Nanobody replacements against a plaice peptidoglycan recognition protein

The target is a peptidoglycan recognition protein family domain-containing protein from Pleuronectes platessa, possibly one domain of it.

Target sequence: MEQNVKIVSRAQWQAAPPKQRERLKSLARRVVIHHTATPSCRGLKKCKEQIFSIQRGHMTERGFSDIGYNFLVEGGGIVFEGRGWGVVGAHSKGNNHDSLGIAFIGNFNMGNLSRKSGIPLPGRRNGNRCC

Starting nanobody, numbered sequentially: EVQLVESGGGLVQPGGSLRLSCAASGRTSSTLFYGWFRQAPGKGRELVASISGSGDNTYYPDSVEGRFTISRDNAKRMVYLQMNSLRAEDTAVYYCAALVLPSLRSLKRYWGQGTQVTVSS

Backbone model:
Amino acid sequence: MEQNVKIVSRAQWQAAPPKQRERLKSLARRVVIHHTATPSCRGLKKCKEQIFSIQRGHMTERGFSDIGYNFLVEGGGIVFEGRGWGVVGAHSKGNNHDSLGIAFIGNFNMGNLSRKSGIPLPGRRNGNRCC
Amino acid sequence: EVQLVESGGGLVQPGGSLRLSCAASGRTSSTLFYGWFRQAPGKGRELVASISGSGDNTYYPDSVEGRFTISRDNAKRMVYLQMNSLRAEDTAVYYCAALVLPSLRSLKRYWGQGTQVTVSS
């Protein structure tokens, strides 16, 4: 069975507006997978609160213009819009300009995530990037 | 599009083990992740394991960490879930899923039909 992925929008989780946005100059060449290293959450209500907290921490404590990831995924499989499609993230230093960052909400097996390169997109050469 | 077919479900005693299989076919080259989800009666679907399309990264929630292992055989286009130390709360229909990026502006998820796992004395 095929299903379009419903993405919980920034408006739905009441994201703060970004300080600034930089658009990708070309299509992303890879996806880099992260975890948020925060408490996990499940379901729309609890995860909205968690993602808002992550955004605040990124903007106030890390100096980012916005939540660093393009998308986030919670334990039940719900996908949340971070910076969204076509926007440069802040998730992989030096490599944000050609990738999409997708983060699982929670604290998972860090070694596997932190050492792995992104997944190559169709028709492009892979890059070696890690969170 | 991707087609997914699960097998390997059944009845098992607490503390036992079971291995689920998922055969993937179709356009699998742009798959970001394969995952196993479960759904108990009256509950929503819950991710219990995922593996990147490359096979390099795995994820498990705390509820199954150390008991469940996801793996792949790329040559056979198979995804496996090894479930050990099974408990009554693991009783659910288990679904194989694929998260796919068919274009750079869309995400699609594909589901299998599910396989029942029942943990009971």

All structures and binding effects here are computed rather than measured.

Round 1. Does changing the binder's threonine 58 to isoleucine and arginine 105 to valine reduce its affinity for the target?

Result: Yes, predicted affinity falls. Thr58 has no steady target contact, and Arg105 only grazes target Trp85. The variant cannot be placed reliably, and neither replacement can be singled out. The starting design remains the template, the best design so far.

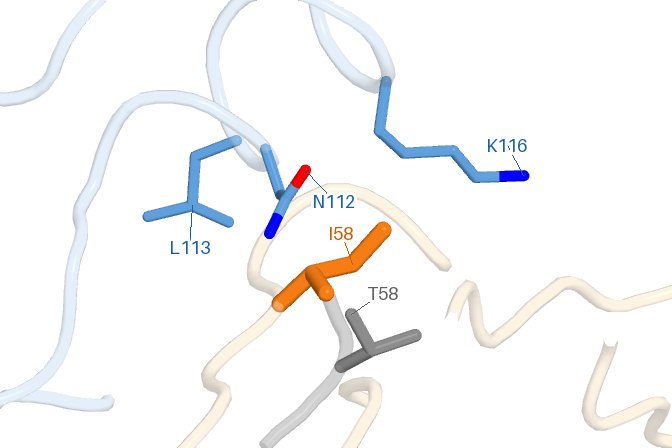
Threonine 58 to isoleucine, with the old side chain gray, the new one orange, and target Asn112, Leu113 and Lys116 blue. In every panel, a dashed line is a polar contact in that particular model; the description keeps to bonds found in a majority of the models.

Round 2. How does binding shift, if at all, with arginine 109 to lysine?

Result: Predicted binding hardly shifts. Both positively charged residues make the same hydrogen bonds from CDR3, backbone to backbone with target Gln3 and to the backbone of target Gly77, which may explain the tie. The template keeps arginine.

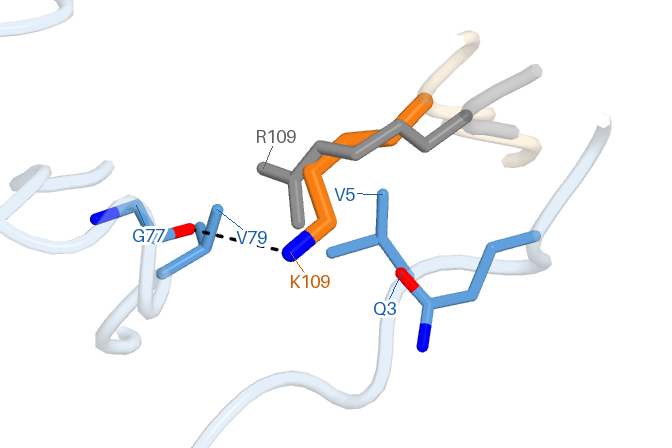
Arginine 109 to lysine, with target Gln3, Val5 and Gly77.

Round 3. Where does arginine 105 to serine land relative to the template?

Result: On par in predicted binding. Serine, like arginine, only brushes target Trp85, suggesting that the long, charged side chain adds little. The template is unchanged.

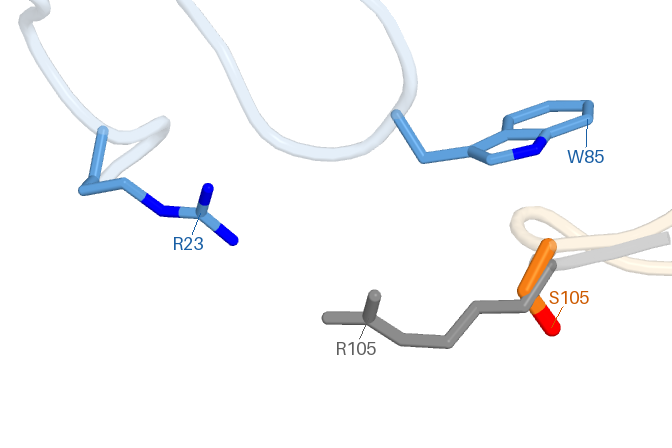
Arginine 105 to serine, with target Arg23 and Trp85.

Round 4. Do asparagine 57 to glutamate and arginine 105 to histidine leave affinity intact?

Result: Yes, predicted affinity is essentially intact. Binder position 57 stays in marginal contact with target Leu113, while His105 rests against target Trp85 without evident gain for the pair. Neither replacement is kept.

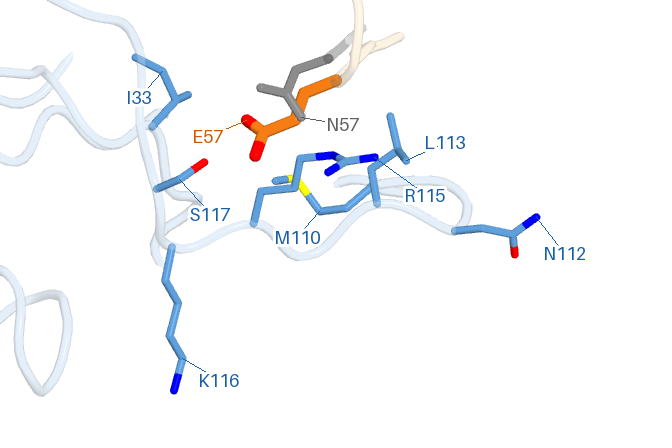
Asparagine 57 to glutamate, with target Ile33, Leu113 and Ser117.

Round 5. Should I expect arginine 105 to phenylalanine to boost binding?

Result: No, expect a decline. An aromatic ring could in principle stack on target Trp85, but no dependable binding arrangement emerges. Since serine and histidine are tolerated, this position may prefer polar residues. The template stands.

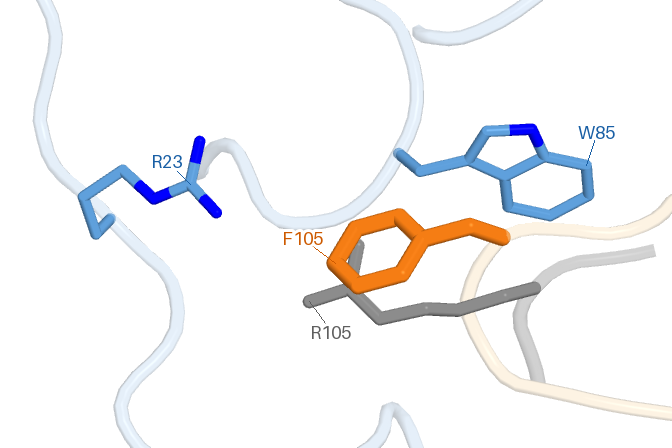
Arginine 105 to phenylalanine, with target Arg23 and Trp85.

Round 6. Do threonine 58 to leucine and leucine 107 to valine reduce affinity?

Result: Yes, computed affinity drops. The template's Leu107 lies against target Val5 and Trp85 and shares a backbone hydrogen bond with that valine. A shorter side chain may reach them poorly, but the variant's placement is uncertain and position 58 also changes. Both replacements are discarded.

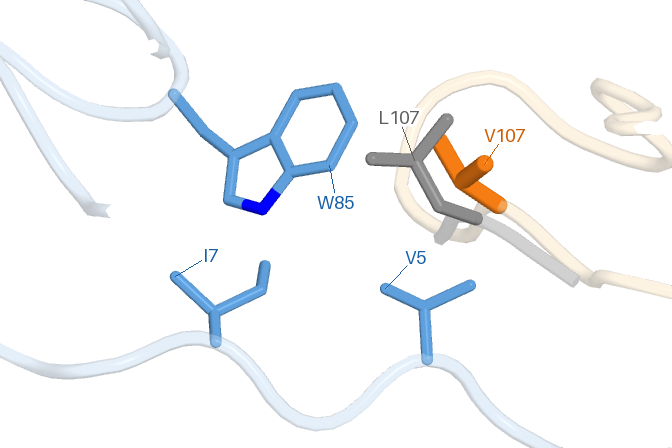
Leucine 107 to valine, overlaid on the earlier design's pose, with target Val5, Ile7 and Trp85.

Round 7. How does binding shift, if at all, with tyrosine 110 to proline?

Result: It is predicted to shift downward. Binder Tyr110 presses against target Glu2 and hydrogen-bonds to it, whereas the variant has no reliable fit. Proline removes the phenol group and may distort the neighboring backbone that pairs with the target's first residues. Tyrosine stays.

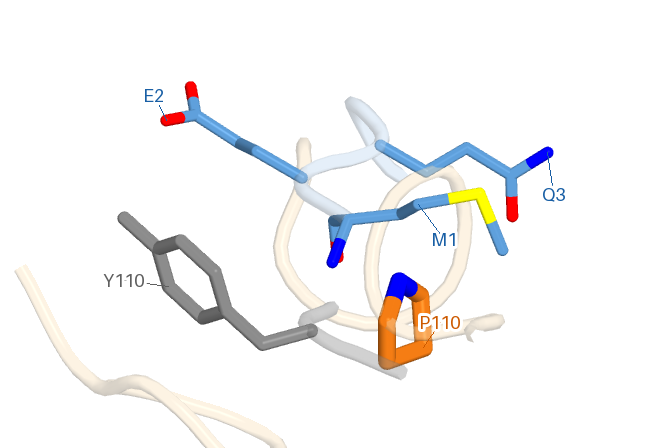
Tyrosine 110 to proline, overlaid on the earlier design's pose, with target Met1, Glu2 and Gln3.

Round 8. Where does serine 29 to phenylalanine land relative to the template?

Result: Above it in predicted binding. Ser29 in CDR1 has no lasting contact, but phenylalanine reaches target Arg30 and Val31, plausibly burying nonpolar surface on that strand. The binder shifts, bringing its Leu32 onto target Ile102 and its Leu99 onto target Val79, while its Leu107 loses the backbone bond to target Val5. This becomes the template.

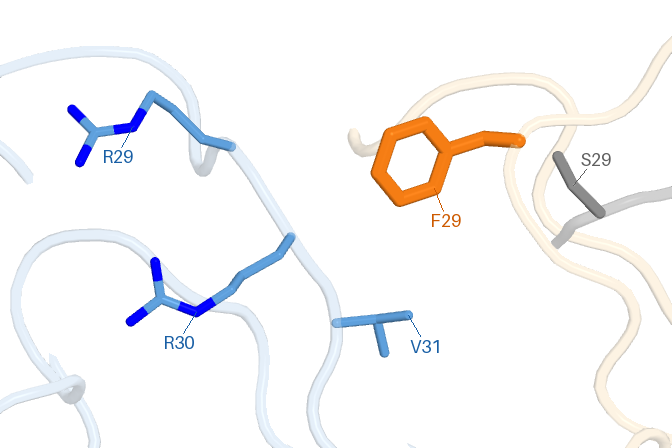
Serine 29 to phenylalanine, with the old binder overlaid on the new pose beside target Arg29, Arg30 and Val31.

Round 9. Does lysine 108 to serine leave affinity intact?

Result: No, modelled affinity drops. Binder Lys108 forms a salt bridge with target Glu2 and a hydrogen bond with target Asn4. Short, neutral serine makes neither, which probably explains the loss, and the binder shifts. Lysine is retained.

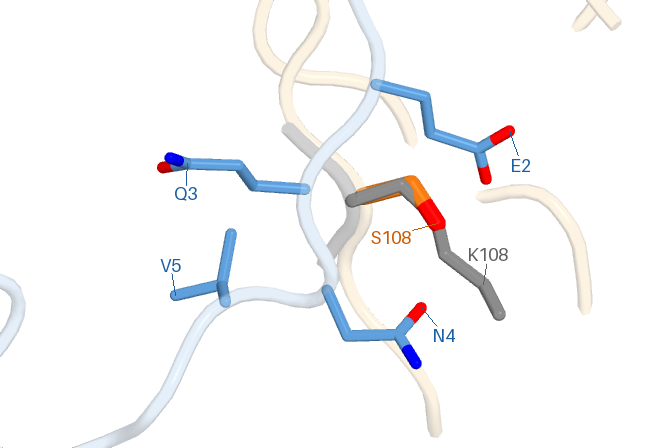
Lysine 108 to serine, with target Glu2, Gln3 and Asn4.

Round 10. Should I expect leucine 107 to serine to boost binding?

Result: No, expect a steep decline. Binder Leu107 covers a hydrophobic patch of target Val5, Ile7 and Trp85. Small, polar serine presumably cannot fill it, and the variant finds no convincing placement. Leucine stays.

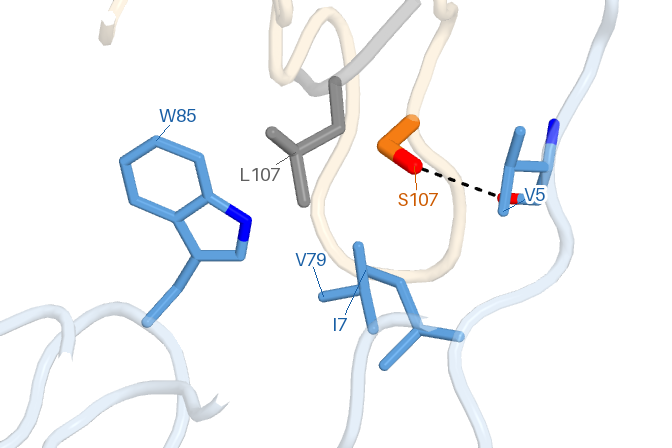
Leucine 107 to serine, with target Val5, Ile7, Val79 and Trp85.

Round 11. Do aspartate 56 to glutamine and arginine 109 to histidine reduce affinity?

Result: Yes, they are predicted to reduce it. Binder position 56 touches target Ser114 either way. His109 leans on target Val5 and Gly77 but lacks arginine's hydrogen bonds, and the binder moves. Those lost bonds are a plausible cause, though the replacements are not separated. Neither is kept.

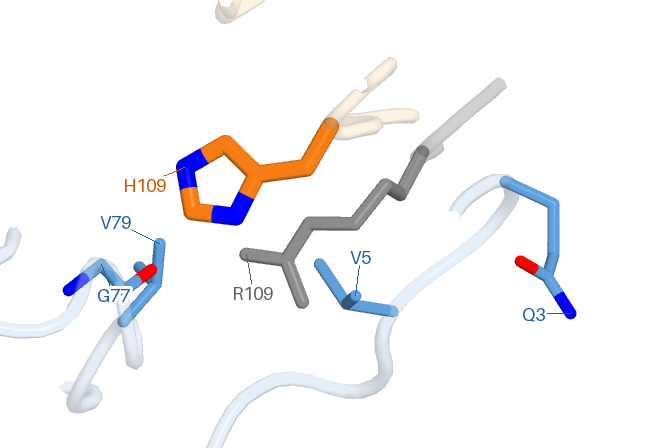
Arginine 109 to histidine, with target Gln3, Val5 and Gly77.

Round 12. How does binding shift, if at all, with serine 52 to glutamate and arginine 105 to serine?

Result: Predicted binding shifts upward. Glu52 in CDR2 keeps serine's contact with target Phe104 and adds packing and a hydrogen bond with target His35, a suitable partner for a carboxylate. Binder position 105 gives up its contact with target Leu27. Ser105 is neutral on the earlier template, so glutamate seems the likelier contributor, though it is not added alone. Both enter the template.

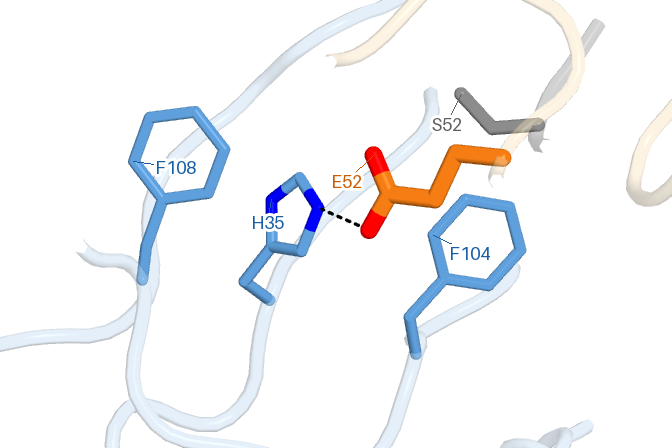
Serine 52 to glutamate, with target His35, Phe104 and Phe108.

Round 13. Where does the combination of leucine 99 to isoleucine and lysine 108 to arginine land relative to the template?

Result: Below it in predicted binding. Arg108 preserves lysine's bonds to target Glu2 and Asn4. Ile99 meets target Gly77 instead of Val5, Val73 and Val79, so its different branching may cost hydrophobic packing, although either replacement could contribute. The template holds.

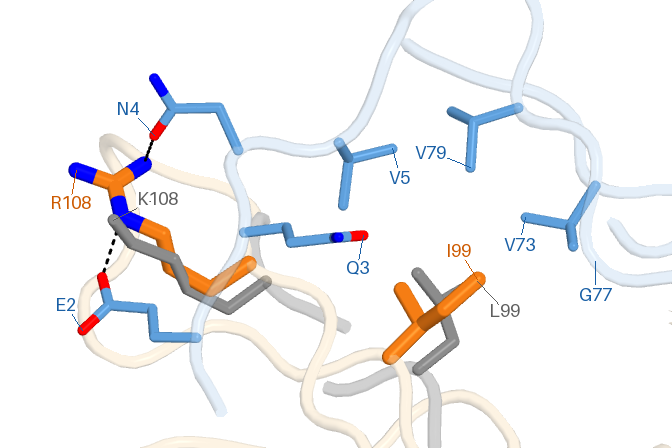
Leucine 99 to isoleucine and lysine 108 to arginine, with target Glu2, Asn4, Val5, Val73 and Val79.

Round 14. Does phenylalanine 33 to leucine leave affinity intact?

Result: No, predicted affinity actually increases, by a large margin. Leu33 in CDR1 keeps contact with target Phe104 but loses target Val73, while binder Arg109 gains packing against target Val5. These contacts do not explain so large a gain. Leu33 joins the template.

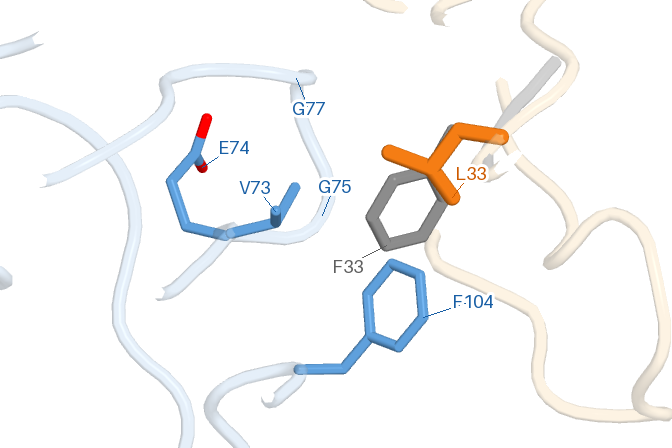
Phenylalanine 33 to leucine, with target Val73, Gly75 and Phe104.

Round 15. Should I expect glutamate 52 to glutamine to boost binding?

Result: No, expect a decline. Glutamine still touches target Phe104, but the hydrogen bonds from binder positions 52 and 57 to target His35 disappear. As the two side chains are similar in size, the carboxylate appears to matter. Glutamate stays.

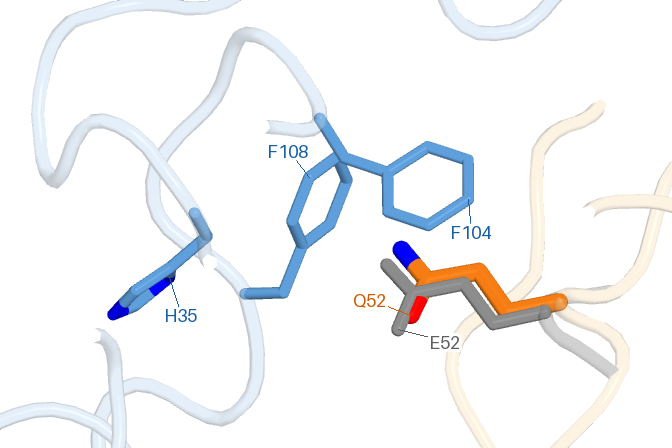
Glutamate 52 to glutamine, with target His35, Phe104 and Phe108.

Round 16. Does phenylalanine 29 to isoleucine reduce affinity?

Result: No, predicted affinity stays about the same. Isoleucine only skims target Val31, whereas phenylalanine lies against both Arg30 and Val31, so that packing alone seems not to explain the advantage over serine. The template keeps Phe29.

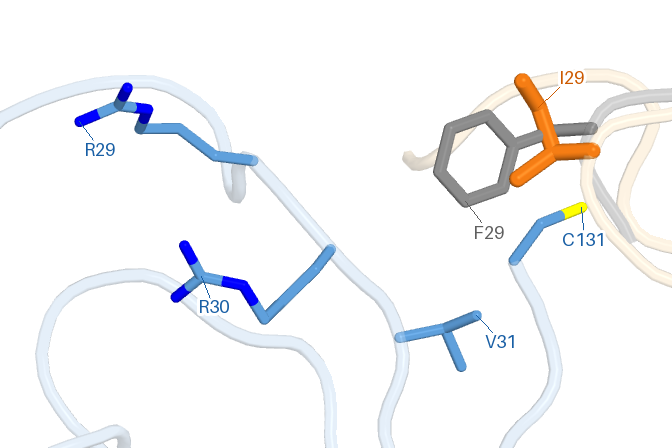
Phenylalanine 29 to isoleucine, with target Arg29, Arg30 and Val31.

The best design overall comes from round 14 and is predicted to bind far better than the start, with a confidently modelled interface. It carries serine 29 to phenylalanine, phenylalanine 33 to leucine, serine 52 to glutamate and arginine 105 to serine.

Final sequence: EVQLVESGGGLVQPGGSLRLSCAASGRTFSTLLYGWFRQAPGKGRELVASIEGSGDNTYYPDSVEGRFTISRDNAKRMVYLQMNSLRAEDTAVYYCAALVLPSLSSLKRYWGQGTQVTVSS

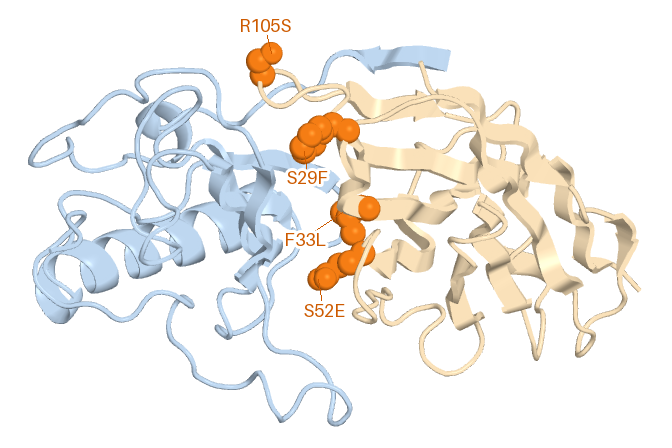
The final complex, with the target pale blue, the binder pale orange and the replaced side chains as orange spheres.

What does this target want from a binder? The predictions favor hydrophobic side chains of particular shapes: Leu107 against target Val5, Ile7, Val79 and Trp85, leucine rather than phenylalanine at 33 against target Phe104, and probably leucine at 99. Phenylalanine or isoleucine serves at binder position 29. The binder's Leu32, Leu101 and Leu104 extend this surface but are never varied.

Among polar contacts, the predictions favor Glu52 facing target His35, a positive charge at 108 facing target Glu2, arginine or lysine at 109, and Tyr110, with binder residues 109 and 111 pairing backbone to backbone with the target's first strand. In the binder, they disfavor serine at 107 or 108, proline at 110, glutamine at 52 and phenylalanine at 105. Hydrophobic replacements at 58 and histidine at 109 also fare worse, but appear only alongside other changes.